# Mutating a minibinder against the ferritin-like protein YciE

The binder covers a largely helical surface of YciE, a ferritin-like metal-binding protein from the Terrabacteria group. Two stretches of the target contribute, mixing hydrophobic side chains with charged ones, many of them arginines.

Target: MFLAHYLGLLHRSERELAGALRDVAADHRDEADVFHICRRLAERCDDHVGRLAPFVERYAEDAPDEPRRLHSALFDGTRAGGLGLLRDLHDLYLMAAECDVTWTLIGQAAQGARDEKPAGVVARCETETAIQLLWLRTRMKQAAPRALVVAT

Starting binder, 90 residues: ESLRELALEFAEVVKERVKYSPEHGGSNEDAFEDLMEIFFKYFRRIDRLVRRLESSSSSSGSDDSSSSSSFFDFMVDNFFFFLDFFLYRR

The target's I37, L41, I131, L134 and W135 offer nonpolar surface, bordered by D33, H36, R40, R44 and K141. The binder meets them with its second and third helices. All structures and binding changes here are computed from predicted interfaces, not measured. Each step mutates the running best, initially the starting binder, and is compared with it.

## 1. F32E + E33I + F80R

With F32E + E33I + F80R, the modelled interface deteriorates sharply. Beforehand, binder F32 lies against target L134, W135 and T138, binder E33 pairs with target K141, and binder F80 touches target I37, R40, L41, R44 and I131. The variant cannot be placed reliably. Charges in two hydrophobic sites and a lost salt bridge are plausible causes, but cannot be separated.

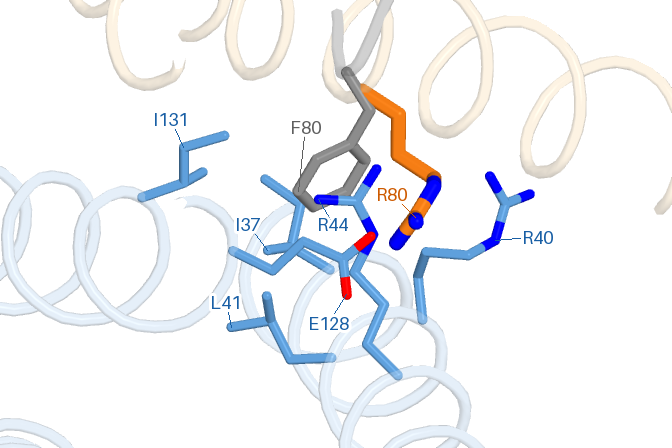
F80R, with the variant laid onto the earlier pose, near target I37, R40, L41, R44, E128 and I131 (old side chain gray, new orange, target residues blue). These views use one predicted model apiece and draw its polar contacts as dashes; the text follows the consensus of the predictions, so the two can differ.

## 2. E29Q

E29Q leaves predicted binding essentially unchanged. The glutamate in helix 2 forms a salt bridge with target R137, whereas the neutral glutamine only grazes target L134 and T138. That ion pair appears dispensable, and the running best stays.

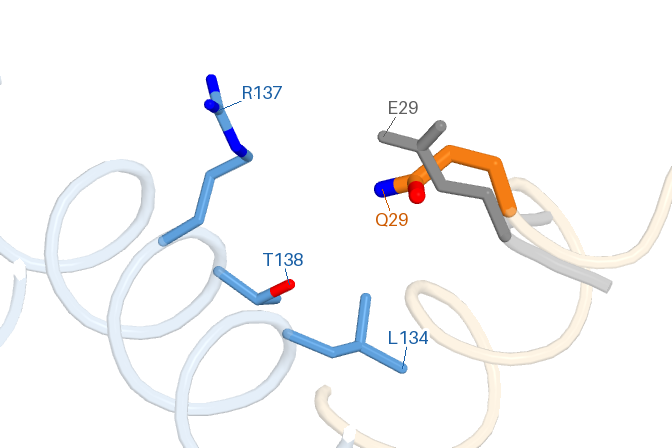
E29Q beside target L134, R137 and T138.

## 3. F32L + F43W + F72A + F80Q

The predicted effect of F32L + F43W + F72A + F80Q is strongly negative. Four interface rings change together, including binder F43, against target A32, D33 and H36, and binder F72, against target A32 and H36. No dependable binding mode emerges. Lost nonpolar surface or the bulkier tryptophan could be responsible.

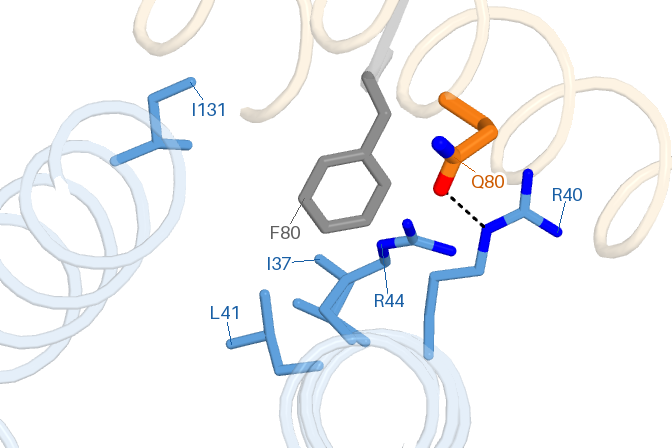
F80Q among target I37, R40, L41, R44 and I131.

## 4. F72N

F72N is expected to give a weaker binder. The helix 3 ring covers target A32 and H36, and with the small, polar asparagine the binder's placement becomes uncertain. In this background, the ring may help seat the helix.

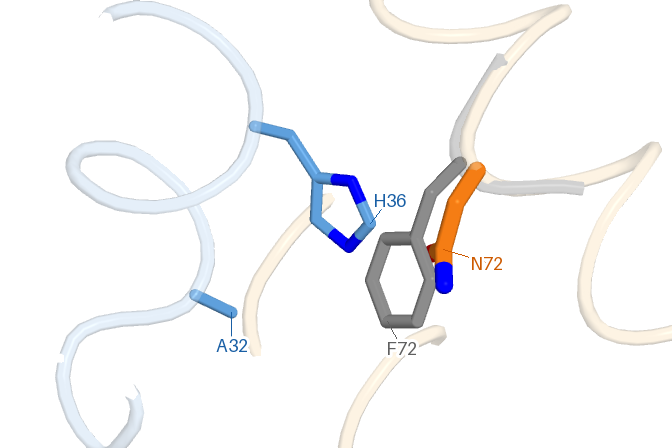
F72N near target A32 and H36.

## 5. F39W + F40D + D73T + V76N

F39W + F40D + D73T + V76N is predicted to destabilize the complex greatly. Originally, binder F39 meets target I37, binder F40 meets target D33 and R139, and binder V76 rests on target H36 and R40, with binder D73 brushing the latter. The variant has no trustworthy pose. An aspartate near target D33 could be repelled, and asparagine gives up valine's nonpolar surface, though neither is tested alone.

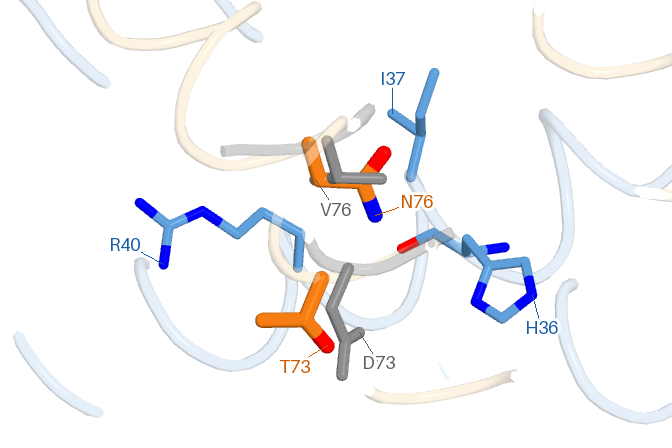
V76N and D73T near target H36, I37 and R40.

## 6. L83N

For L83N, the predicted effect is neutral. The helix 3 leucine leans on target I131, which the asparagine hardly reaches. This hydrophobic contact seems to contribute little, and the mutation is not kept.

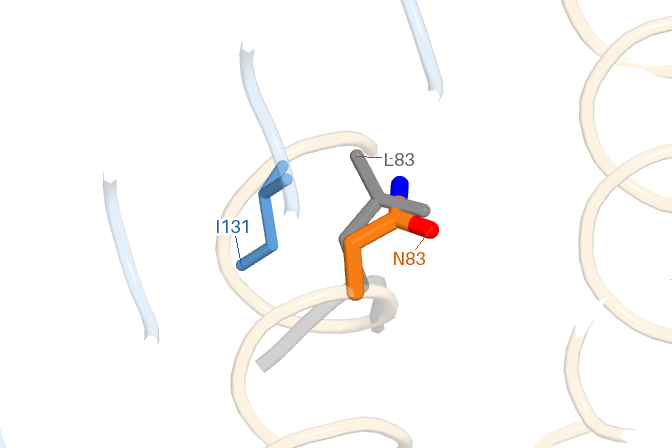
L83N beside target I131.

## 7. F32L

The modelled interface is about as good with F32L as without it. Leucine retains the contact with target L134 but gives up those with target W135 and T138. An aromatic ring therefore seems unnecessary here, and this mutation alone does not account for step 3. The running best is unchanged.

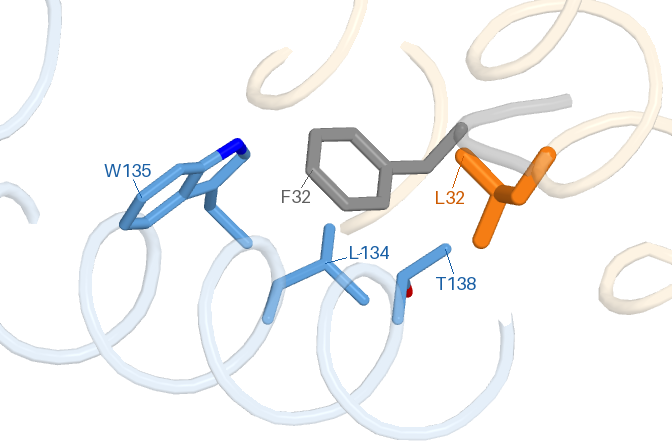
F32L with target L134, W135 and T138.

## 8. E33R + V76I + L83F + L87I

E33R + V76I + L83F + L87I makes the modelled interface deteriorate. The binder's glutamate, partner of target K141, becomes a cation that could repel it. The other mutations reshape helix 3 where it meets target H36, R40 and I131. With no reliable pose, charge and crowding remain equally speculative explanations.

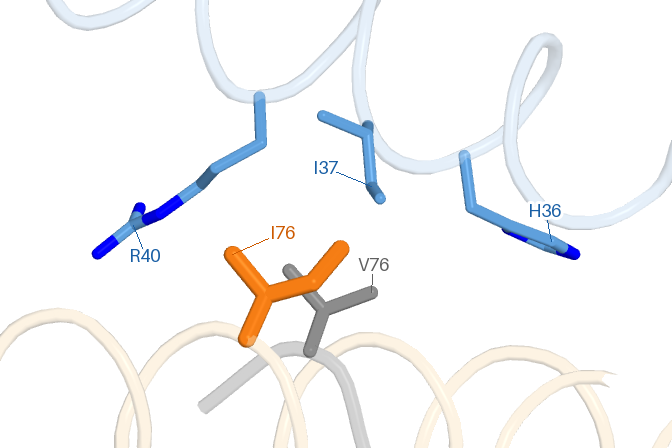
V76I near target H36, I37 and R40.

## 9. Y20A + E29Q + D73E + L87M

Y20A + E29Q + D73E + L87M is expected to yield a stronger binder. Binder position 20, in helix 1, has no persistent target contact before or after. Binder Q29 trades its predecessor's salt bridge for light contact with target L134 and R137. Binder position 73 still skims target R40, and M87 takes over the leucine's contact with target I131.

Elsewhere, binder R51 gains a hydrogen bond to the backbone of target D30, and binder V76 reaches target I37. This suggests a small resettling that cannot be assigned to one mutation. All four enter the running best.

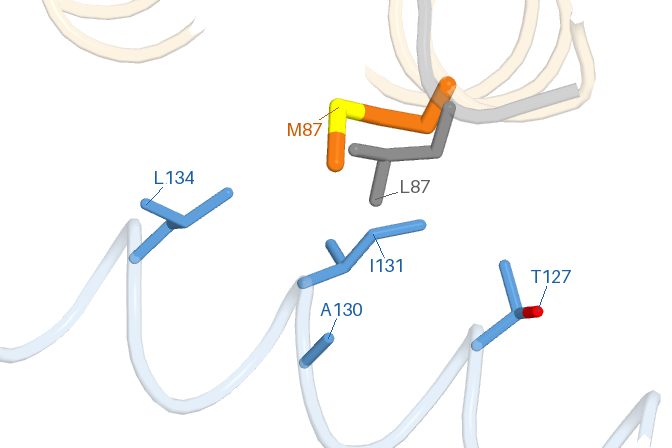
L87M with target T127, A130, I131 and L134.

## 10. F72N

On the updated running best, F72N has a negative predicted effect. Asparagine touches target H36, as the phenylalanine does, but binder V76 loses target I37. The ring may support neighboring packing in this background, and it is retained.

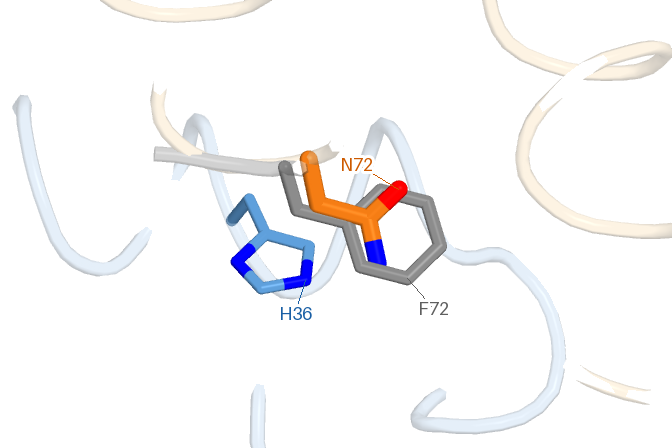
F72N beside target H36.

## 11. L83A

L83A is predicted to stabilize the complex. Alanine still contacts target I131, so the contacts do not explain the gain. Together with the tolerated asparagine in step 6, the result suggests that this position needs no bulk; alanine also suits a helix better than asparagine does. A83 is carried forward.

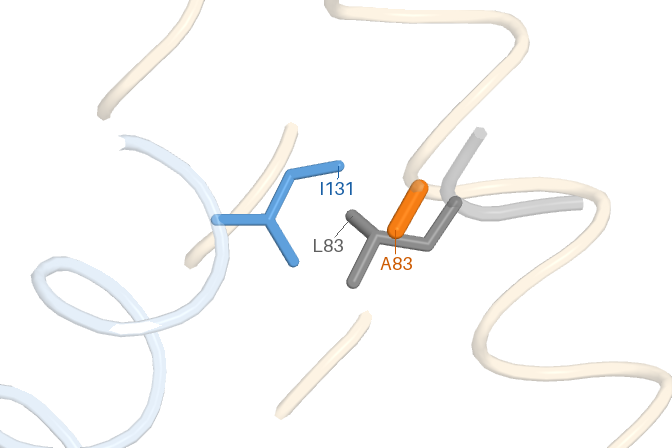
L83A beside target I131.

## 12. Y88W

Y88W makes no appreciable difference to the modelled interface. The tyrosine near the end of helix 3 just reaches target T127, while the larger tryptophan lies against both R124 and T127 of the target. Extra contact at this edge brings no predicted benefit, and tyrosine stays.

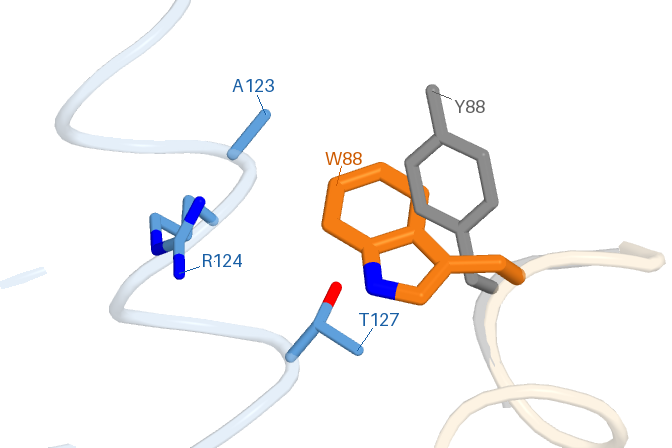
Y88W near target A123, R124 and T127.

## 13. E33H + F40I + F80L

E33H + F40I + F80L is expected to produce a weaker binder. Histidine replaces the salt bridge to target K141 with glancing contacts to K141 and T138. Binder position 40 still meets target Q142. Binder L80 keeps target R40 and R44 but loses the hydrophobic I37, L41 and I131. The binder's own R44 also approaches target R139, a like charge. The lost ion pair and reduced packing could both contribute.

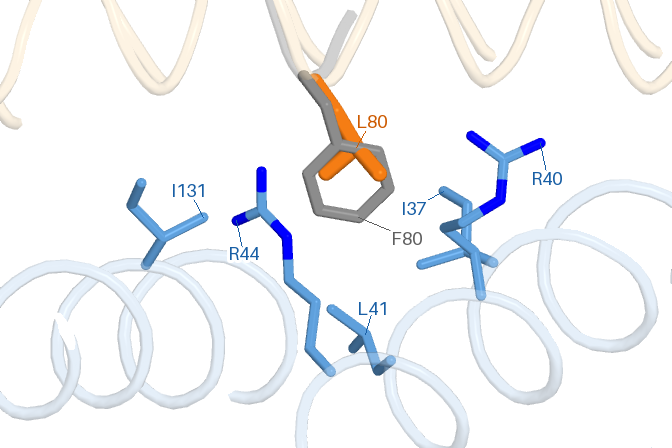
F80L among target I37, R40, L41, R44 and I131.

## 14. F43M

With F43M, the modelled interface improves. Methionine in helix 2 touches the same target residues as the ring: A32, D33 and H36. Binder F32 gains target T138 and binder F39 gains target D33. Meanwhile, binder F40, R51 and A83 lose their contacts with target Q142, D30 and I131, respectively. A flexible side chain may fit this partly polar patch better, letting the helices shift. M43 joins the running best.

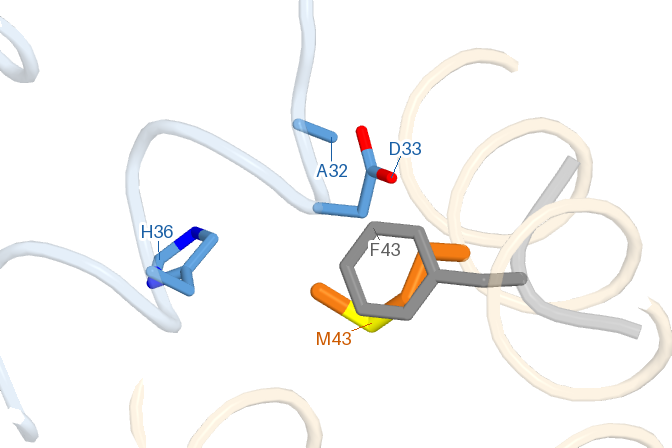
F43M with target A32, D33 and H36.

## 15. F40V + F72Y + D77A

Predicted binding holds level with F40V + F72Y + D77A. Binder V40 keeps the contact with target D33, and binder Y72 that with target H36. Alanine removes the salt bridge from binder D77 to target R40. Binder F80 also loses target R44, while binder R44 nears target R139. These losses are either minor or offset within the set, which is not adopted.

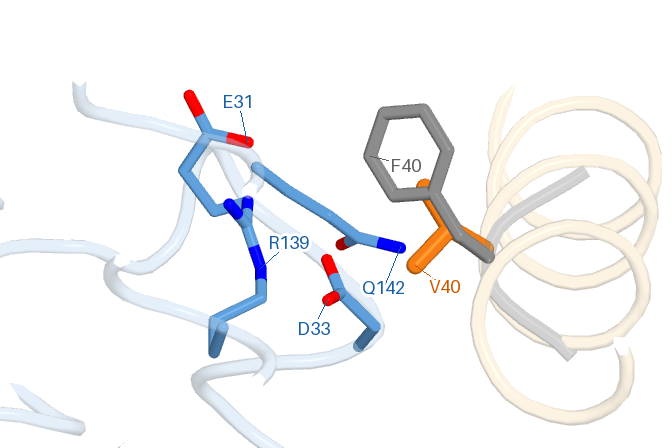
F40V near target E31, D33, R139 and Q142.

## 16. L3P + F32M + F72N

The predicted effect of L3P + F32M + F72N is positive. Binder position 3, in helix 1, makes no lasting target contact in either form. Binder M32 retains target L134 and W135 but not T138, and binder N72 stays against target H36. Binder D47 gains a hydrogen bond to that histidine, and binder Q29 settles against target L134.

Against these gains, binder M43, V76 and F80 lose target D33, I37 and I131, respectively, and binder R51 approaches the like-charged target R29. F72N alone is unfavorable in steps 4 and 10, so either its cost is outweighed or the altered background accommodates it. All three mutations are kept.

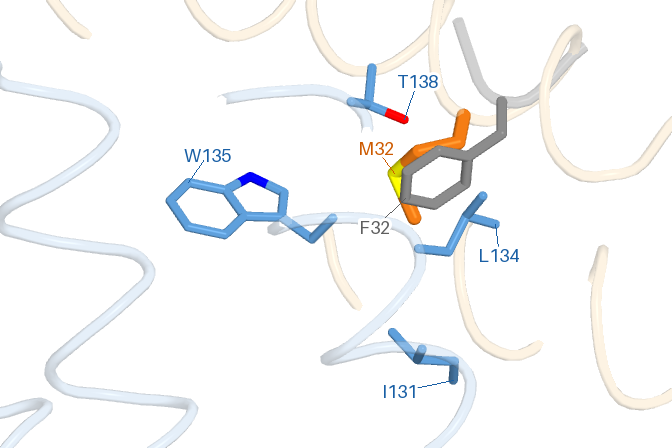
F32M with target I131, L134, W135 and T138.

## The final design and the target's preferences

The best design overall comes from step 16 and carries L3P + Y20A + E29Q + F32M + F43M + F72N + D73E + L83A + L87M. Its interface is modelled with confidence, and it is expected to be a much stronger binder than the start.

Final binder: ESPRELALEFAEVVKERVKASPEHGGSNQDAMEDLMEIFFKYMRRIDRLVRRLESSSSSSGSDDSSSSSSFNEFMVDNFFFFADFFMYRR

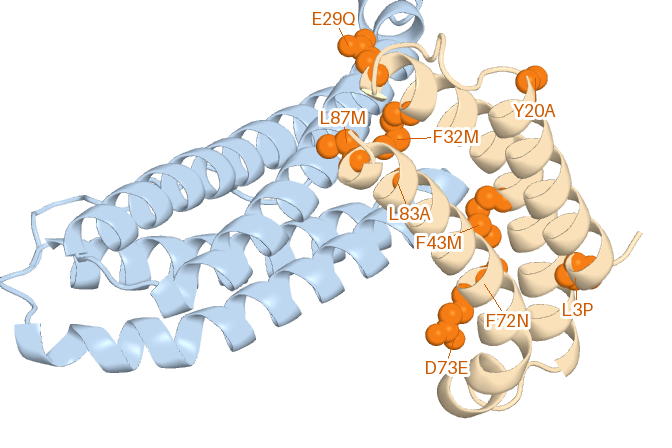
The final complex, with the target pale blue, the binder pale orange and side chains that differ from the start as orange spheres.

The predictions favor a hydrophobic center on the binder: F39, F79 and F80 around target I37, M32 and M36 against target W135, V76 against target H36 and R40, and M87 against target I131. Every variant replacing binder F80 fares worse, though none changes it alone. Less bulk is favored elsewhere in the binder, with methionine at 43 and alanine at 83, while leucine is tolerated at 32.

At the rim, the favored design pairs binder E33, D77 and D84 with target K141, R40 and R44. Of the tested pairs, the first has the best support, albeit only from combined mutations; a charge at binder position 29 appears optional. The predictions argue against sets that put charged or polar residues into the hydrophobic center, and against exchanging the ring at binder position 72 for asparagine in isolation.